# Recognizing the strands of a phage head closure protein

A binder that lies across β-strands faces a mixed chemical problem. Charged and polar groups give up water on binding and need new partners, while neighboring nonpolar surfaces need side chains of matching shape. Here the target is a phage head closure protein from Ileibacterium valens, possibly one domain of it, and the binder is a helical miniprotein of 84 residues.

Target sequence: MEIALLNQRILIQLRTAFTDELGNHGSTWEDYYSCAATISNESGAPNQTAGIYENPAEIAFTIRYCKAALGIDPMLHRVVFNNQNYQILTVDHQSYKGDWIKISCKKEPA

Starting binder: SMSPKELEERNKRIAELRKEVEKVAEETGDIDELEEIINDLRLKMKADKLIAYLEELIEKYKGKPEVAKFFQSWADFLKRLKAQ

The two are predicted to dock like this:
Amino acid sequence: MEIALLNQRILIQLRTAFTDELGNHGSTWEDYYSCAATISNESGAPNQTAGIYENPAEIAFTIRYCKAALGIDPMLHRVVFNNQNYQILTVDHQSYKGDWIKISCKKEPA
Amino acid sequence: SMSPKELEERNKRIAELRKEVEKVAEETGDIDELEEIINDLRLKMKADKLIAYLEELIEKYKGKPEVAKFFQSWADFLKRLKAQ
């Protein structure tokens, strides 16, 4: 049961700008990449001088390094998991081997 | 723990995904399609069992180097993740 919660399907979406036929400008979220992820809690300050961190990560998604994952940009993408949208704060590549990517997130504001 | 019915459904799905992996590997070798299927298997199989299956696939498809390399890459990823 707990192991099943660690490996879950996530959906990564891309924010795309559009202009409708009436000339209105906006953006929409389009599906970008869906994959299995290992989920970890990032809750609480990582034992720094508590409360100094602005917008600390609450959750992280570790996914396999692949062509689609190379394109993930915190400014343009978000993660959808369990019907909740997550803002990407950082994308951490394993620099030595490039085997996986850790995506640190927090819940999107309503 | 899973009920007997949930276990049967999971095992049936794993069997379907294994057949699909081997069909794609044999017929086209399409890496993007294989990626999708192995991601699905990762959700259903314990890491040790999936690694063992990937090692079987590496041997079976050694005559198709790009496919074998893909399965090896997945096995390596899972082994390193498990070792954390």

All complexes described here are computer models, and the binding outcomes are predicted from them, not measured.

The binder's helix 2 initially lies against target N7, Q8, R9, C35, A36 and T38, while helix 4 meets target D99 and W100. Both helices reach target R64. Each trial makes one or two replacements in the parent, meaning the best design so far.

## Trial 1: E35D

Binder E35, in helix 2, forms a salt bridge with target R64, and E35D shortens it by one methylene. The variant is predicted to engage the target more strongly than the parent. D35 keeps the bridge and adds a hydrogen bond to target Y33, so the shorter acid probably sits where it can serve both partners. E35D is carried forward.

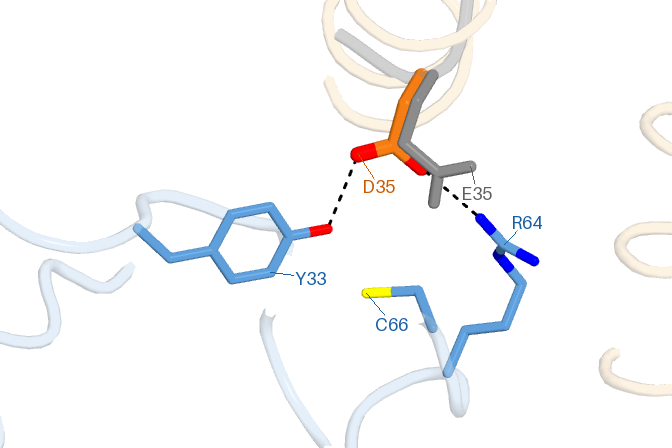
E35D near target Y33, R64 and C66, with the old side chain gray, the new one orange and target residues blue. Throughout, dashed lines are the polar contacts of just the one model drawn; the text follows the consensus of the predictions, so the two can differ.

## Trial 2: L43F

Binder L43, in helix 2, nestles against target N7, Q8, R9 and A36. L43F yields a binder expected to grip the target far less firmly. No reliable binding arrangement emerges, and a likely reason is that the broad, rigid ring does not fit a space that accommodates leucine. The parent stands.

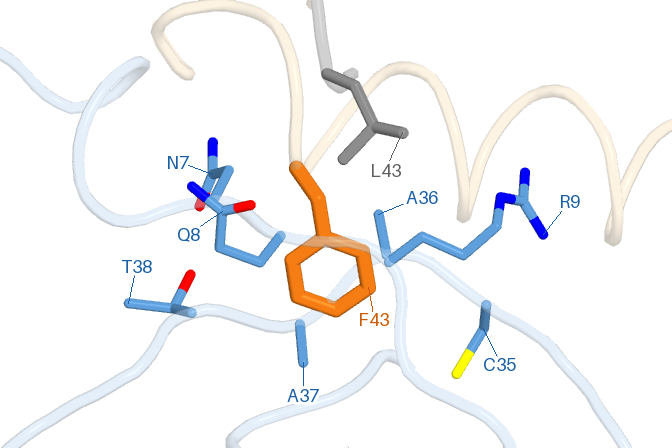
L43F in a superposition, beside target N7, Q8, R9 and A36.

## Trial 3: F70Y and S73D

In helix 4, binder F70 grazes target R64 and S73 hydrogen-bonds to it. With F70Y and S73D, the binder is expected to bind more tightly.

Both new residues only brush R64. Elsewhere, binder E36 gains a salt bridge with target R9, while binder R42 loses its hydrogen bond to the target's A36 backbone and binder F77 leaves target I63. Extra negative charge near the arginine may help, as may the new bridge, but neither replacement can be credited separately. Both enter the parent.

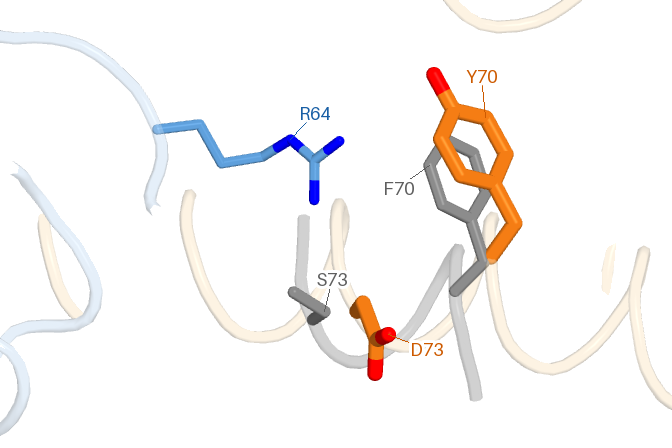
F70Y and S73D near target R64.

## Trial 4: R42K

Binder R42, in helix 2, hydrogen-bonds to target N7 and T38 and rests on target A36. R42K keeps the charge but exchanges the guanidinium group for an amine. The prediction is a large regression from the parent, which is retained.

The binder docks differently, with K42 forming a salt bridge to target D31. Arginine's flat head can donate hydrogen bonds in several directions, an ability that probably matters here more than charge alone.

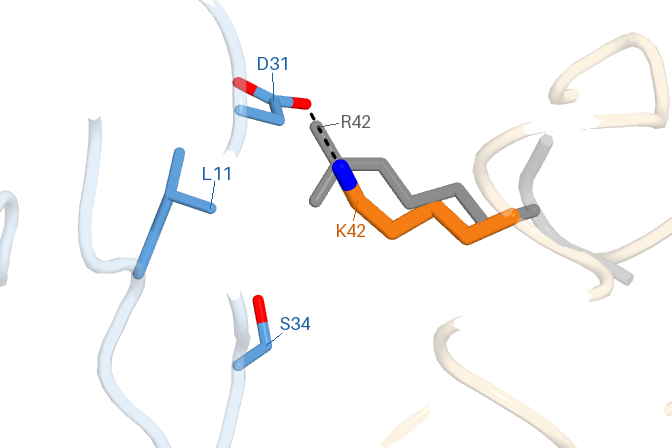
R42K in a superposition, with target L11, D31 and S34.

## Trial 5: L43Q and R80L

L43Q puts an amide in place of the leucine lying against target N7, Q8, R9 and A36. R80L, in helix 4, replaces an arginine that leans on target D99 and forms a salt bridge with it. Predicted affinity declines steeply, and the pair is discarded.

The model finds no dependable placement. A nonpolar contact and a charge pair are removed together, and either loss could be responsible.

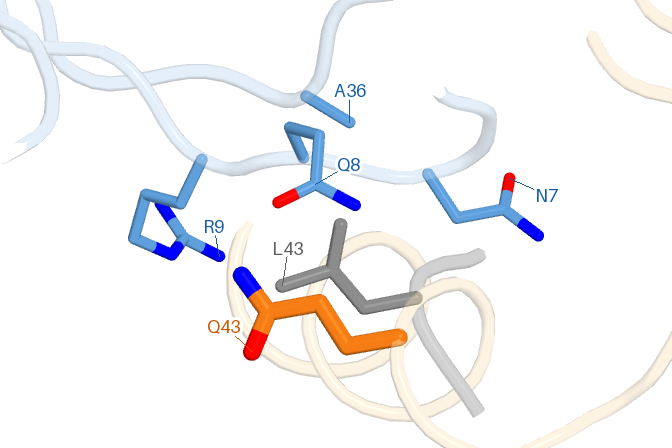
L43Q beside target N7, Q8, R9 and A36.

## Trial 6: E36D

Binder E36, in helix 2, holds target R9 through a backbone hydrogen bond and a salt bridge. The E36D variant is predicted to bind about as tightly as the parent. D36 preserves both interactions, perhaps because the long, flexible arginine can meet an acid of either length. With nothing gained, E36 stays.

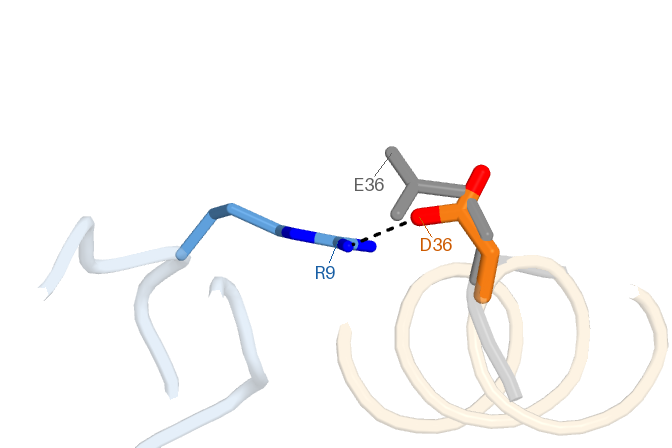
E36D beside target R9.

## Trial 7: Y70D

Binder Y70 makes only glancing contact with target R64, and Y70D exchanges its ring for a small acid. The variant is predicted to engage the target far less strongly, and is set aside.

No convincing complex forms, although an acid near an arginine might seem attractive. So slight an original contact does not explain the loss; the ring may instead support the binder's own packing.

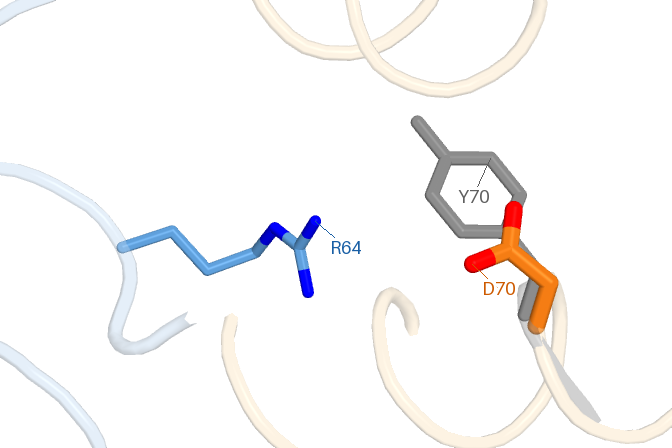
Y70D in a superposition, near target R64.

## Trial 8: D40W and W74Y

Binder D40, in helix 2, forms a salt bridge with target R9, and W74, in helix 4, lies against target R64. Together, D40W and W74Y yield a binder with a much weaker predicted grip, so the parent stands.

The binder's position becomes uncertain. One replacement substitutes bulk for a complementary charge and the other shrinks the aromatic surface offered to R64. Either or both could be costly.

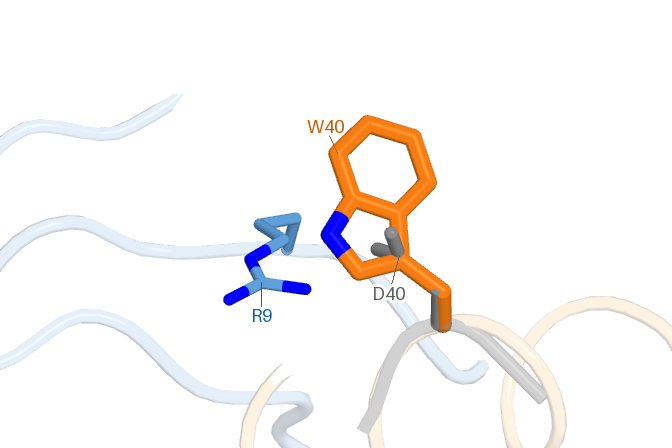
D40W in a superposition, beside target R9.

## Trial 9: D73F and R80T

In helix 4, binder D73 skims target R64, while R80 rests against target D99 and pairs with its charge. With D73F and R80T, the binder is expected to bind far less tightly, and neither is kept.

The complex rearranges: F73 lies against target N7, Q8 and R9, the patch used by the parent's L43, and T80 has no lasting contact. The new ring may favor a competing orientation, the lost salt bridge may release the original one, or both.

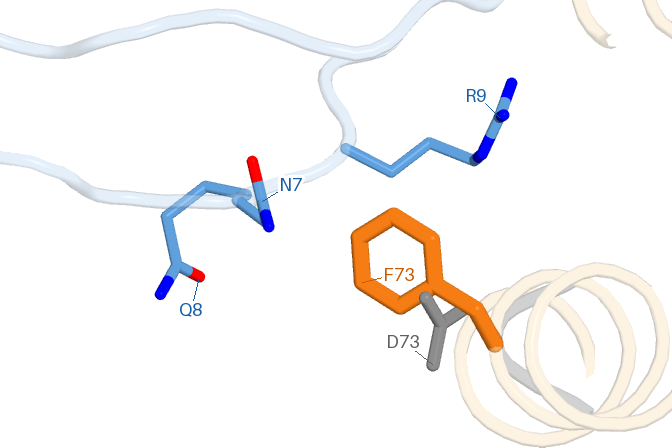
D73F in a superposition, with target N7, Q8 and R9.

## Trial 10: Y70H

Y70H places a smaller, more polar ring at the helix 4 position that just reaches target R64. The computed result is a large regression, and Y70 stays.

H70 makes no persistent contact. Binder R42 gains backbone hydrogen bonds with target N7 and A36, and binder F77 regains target I63. However, binder D35 loses target Y33 and R64, and binder E36 loses its backbone hydrogen bond to target R9. Since phenylalanine and tyrosine serve at position 70 while aspartate and histidine fare badly, a larger, less polar ring may keep the helices properly seated.

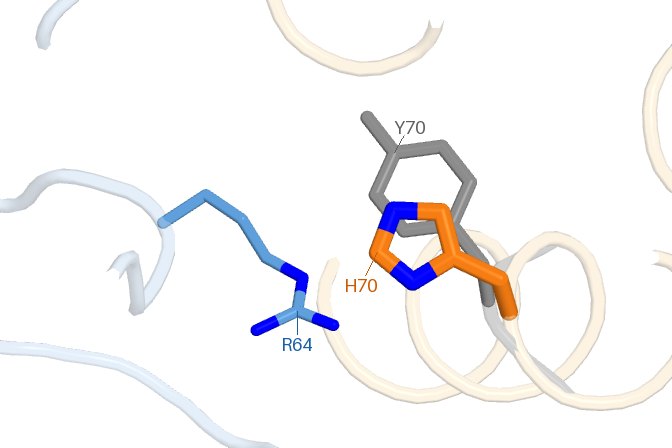
Y70H in a superposition, near target R64.

## Trial 11: E36P and F77L

Binder E36 makes a backbone hydrogen bond and a salt bridge to target R9, while F77, in helix 4, lies against target R64, D99 and W100. With E36P and F77L, predicted affinity falls far below that of the parent, which is retained.

No well-defined complex results. Proline removes the charge and can distort helix 2, while leucine lacks phenylalanine's flat face. Their effects cannot be separated here.

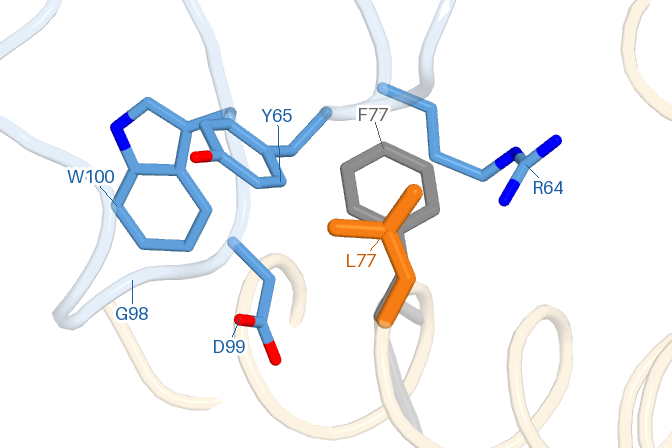
F77L in a superposition, among target R64, D99 and W100.

## Trial 12: F77W and R80W

F77W enlarges the ring that meets target R64, D99 and W100, and R80W replaces the arginine paired with target D99. Taken together, they are predicted to make the binder hold far less tightly, and both are dropped.

The model cannot place this variant with confidence. Two indoles one helical turn apart may crowd the surface, and the salt bridge is forfeited too, so the cause remains ambiguous.

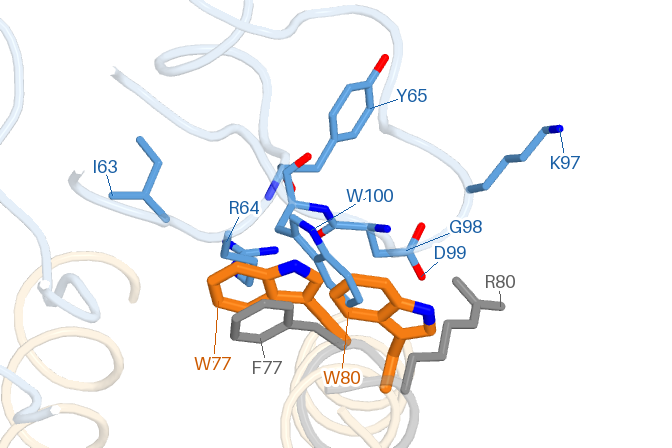
F77W and R80W in a superposition, near target R64, K97, D99 and W100.

## Trial 13: L81S

Binder L81, in helix 4, rests on target W100, and L81S makes it small and polar. The variant is predicted to engage the target less strongly than the parent. S81 finds no stable partner, and the binder adopts another orientation. Serine probably offers too little surface to cover the tryptophan, and it is not adopted.

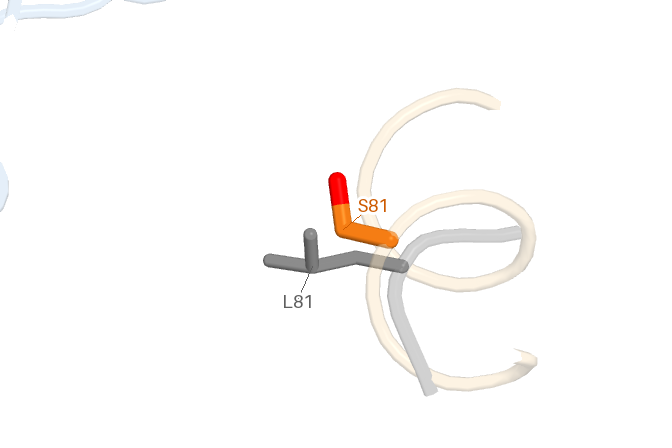
L81S in a superposition, with no target residue near enough to be drawn.

## Trial 14: L81Y

L81Y puts an aromatic ring in place of the same leucine against target W100. It yields a binder expected to grip the target more firmly. Y81 keeps the W100 contact and extends to target T38 and T62. The order of serine, leucine and tyrosine suggests that this position rewards covering more of the strand surface. L81Y joins the parent.

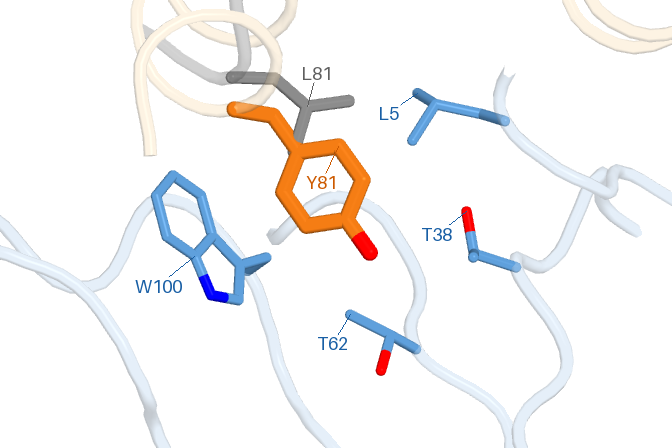
L81Y among target L5, T38, T62 and W100.

## Trial 15: F77Y

Binder F77 sits against target R64, D99 and W100, and F77Y adds just a hydroxyl to it. With this replacement, the binder is expected to bind far less tightly, so F77 stays.

No trustworthy docking is found. The hydroxyl may lack room or a hydrogen-bond partner. Together with the leucine and tryptophan results, each confounded by a second replacement, this suggests a close fit around phenylalanine.

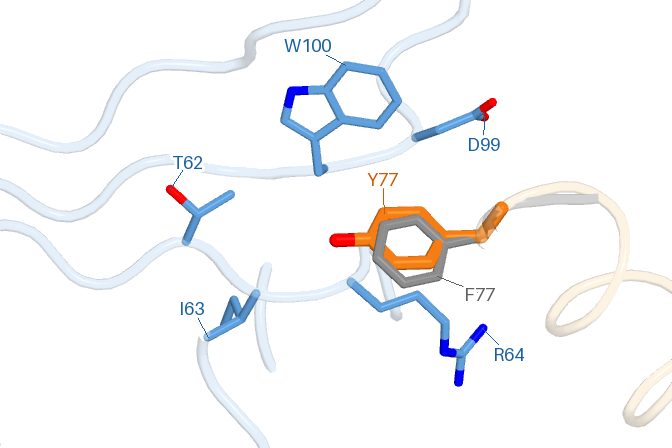
F77Y in a superposition, among target T62, I63, R64, D99 and W100.

## Trial 16: R42K

R42K is now made in the parent carrying Y81, where binder R42 lies against target N7 and A36 and hydrogen-bonds to target T38. The prediction is a regression, though a milder one than before, and R42 stays.

The binder shifts, and K42 again pairs with target D31. The same result in two backgrounds supports the inference that arginine's shape and hydrogen bonding help locate helix 2.

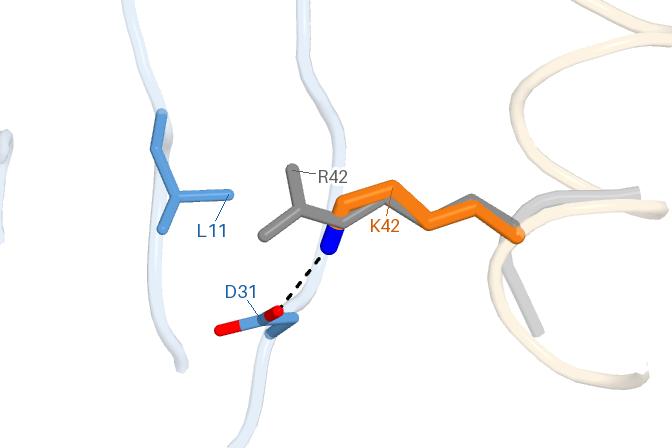
R42K in a superposition, with target L11 and D31.

## Trial 17: D35H

Binder D35 touches and hydrogen-bonds to target Y33 while forming a salt bridge with target R64. For D35H, computed affinity declines sharply, and the parent is unchanged.

The model settles on no clear arrangement. Both glutamate and aspartate can pair with R64, whereas histidine is largely neutral, so the missing negative charge is a likely cause.

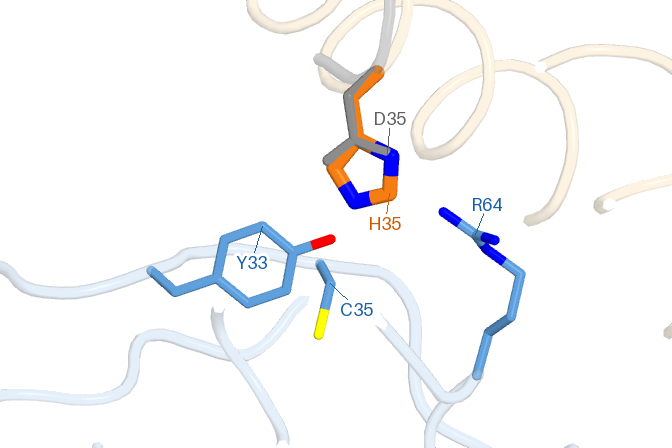
D35H in a superposition, near target Y33, C35 and R64.

## Trial 18: L43M

L43M substitutes an unbranched, flexible side chain for the leucine seated against target N7, Q8, R9 and A36. Taken alone, it is predicted to make binding far weaker, and it is not kept.

The binder lies differently, with M43 merely grazing target D31. As phenylalanine also fares badly, hydrophobicity seems insufficient here; leucine's compact, branched shape probably matters.

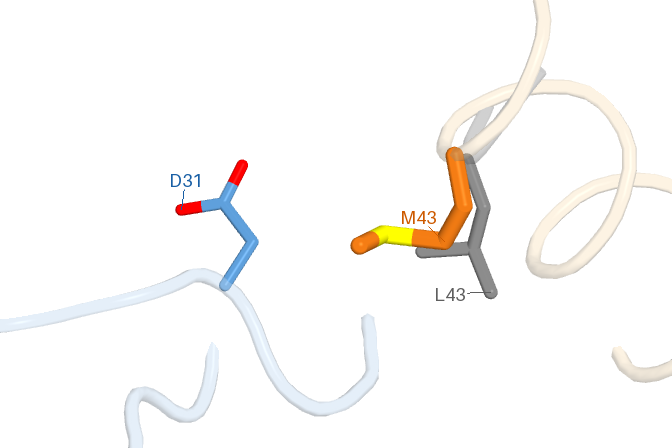
L43M in a superposition, with target D31.

## Trial 19: L43P

L43P introduces proline into helix 2, at the leucine that contacts target N7, Q8, R9 and A36. The variant is predicted to engage the target far less strongly, and the parent stands.

The binder moves to another orientation, where P43 has no consistent target contact. Like the other replacements here, proline probably fails to reproduce leucine's fit, and it may also bend the helix.

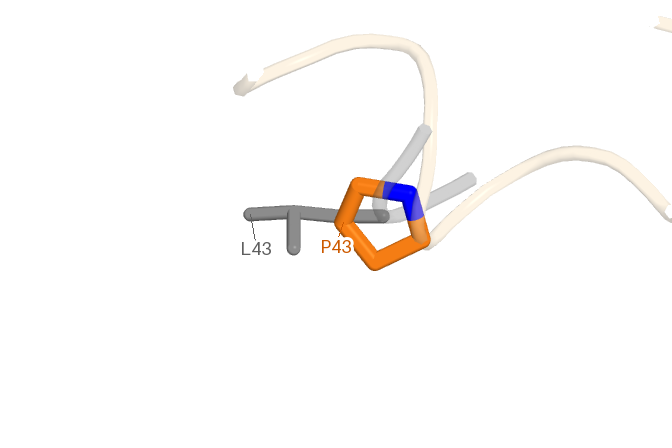
L43P in a superposition, with no target residue close enough to be shown.

## The best design

The best design comes from trial 14 and carries E35D, F70Y, S73D and L81Y. It is predicted to bind far better than the starting binder, and its interface is modeled with confidence.

Final binder: SMSPKELEERNKRIAELRKEVEKVAEETGDIDELDEIINDLRLKMKADKLIAYLEELIEKYKGKPEVAKYFQDWADFLKRYKAQ

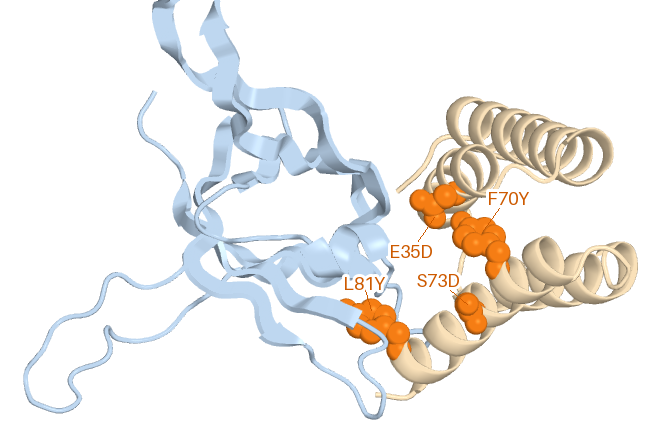
The whole final complex, with the target pale blue, the binder pale orange and side chains that differ from the start as orange spheres.

## What this target wants from a binder

Along helix 2, the predictions favor acids facing the target's arginines. Binder position 35 is best as aspartate, joining target R64 and Y33. Position 36 accepts either acid opposite target R9, which also pairs with binder D40. Binder N39, never varied, hydrogen-bonds to the target's A36 backbone. Arginine is preferred at 42, against target N7, A36 and T38, and leucine at 43, against target N7, Q8, R9 and A36.

Along helix 4, the predictions favor aromatic surface: phenylalanine at 77 against target R64, D99 and W100, and tyrosine at 81 across target T38, T62 and W100. Position 70 appears to need tyrosine or phenylalanine despite its slight contact. Binder W74 on target R64 and binder R80 paired with target D99 are reasonable to keep, as is D73, although these are changed only in paired replacements.

The predictions disfavor histidine at 35, small or strongly polar residues at 70, serine at 81, and every tested alternative to leucine at 43. Even seemingly conservative replacements, such as R42K, L43M and F77Y, are expected to weaken binding, so shape and hydrogen-bond geometry deserve as much attention here as chemical class.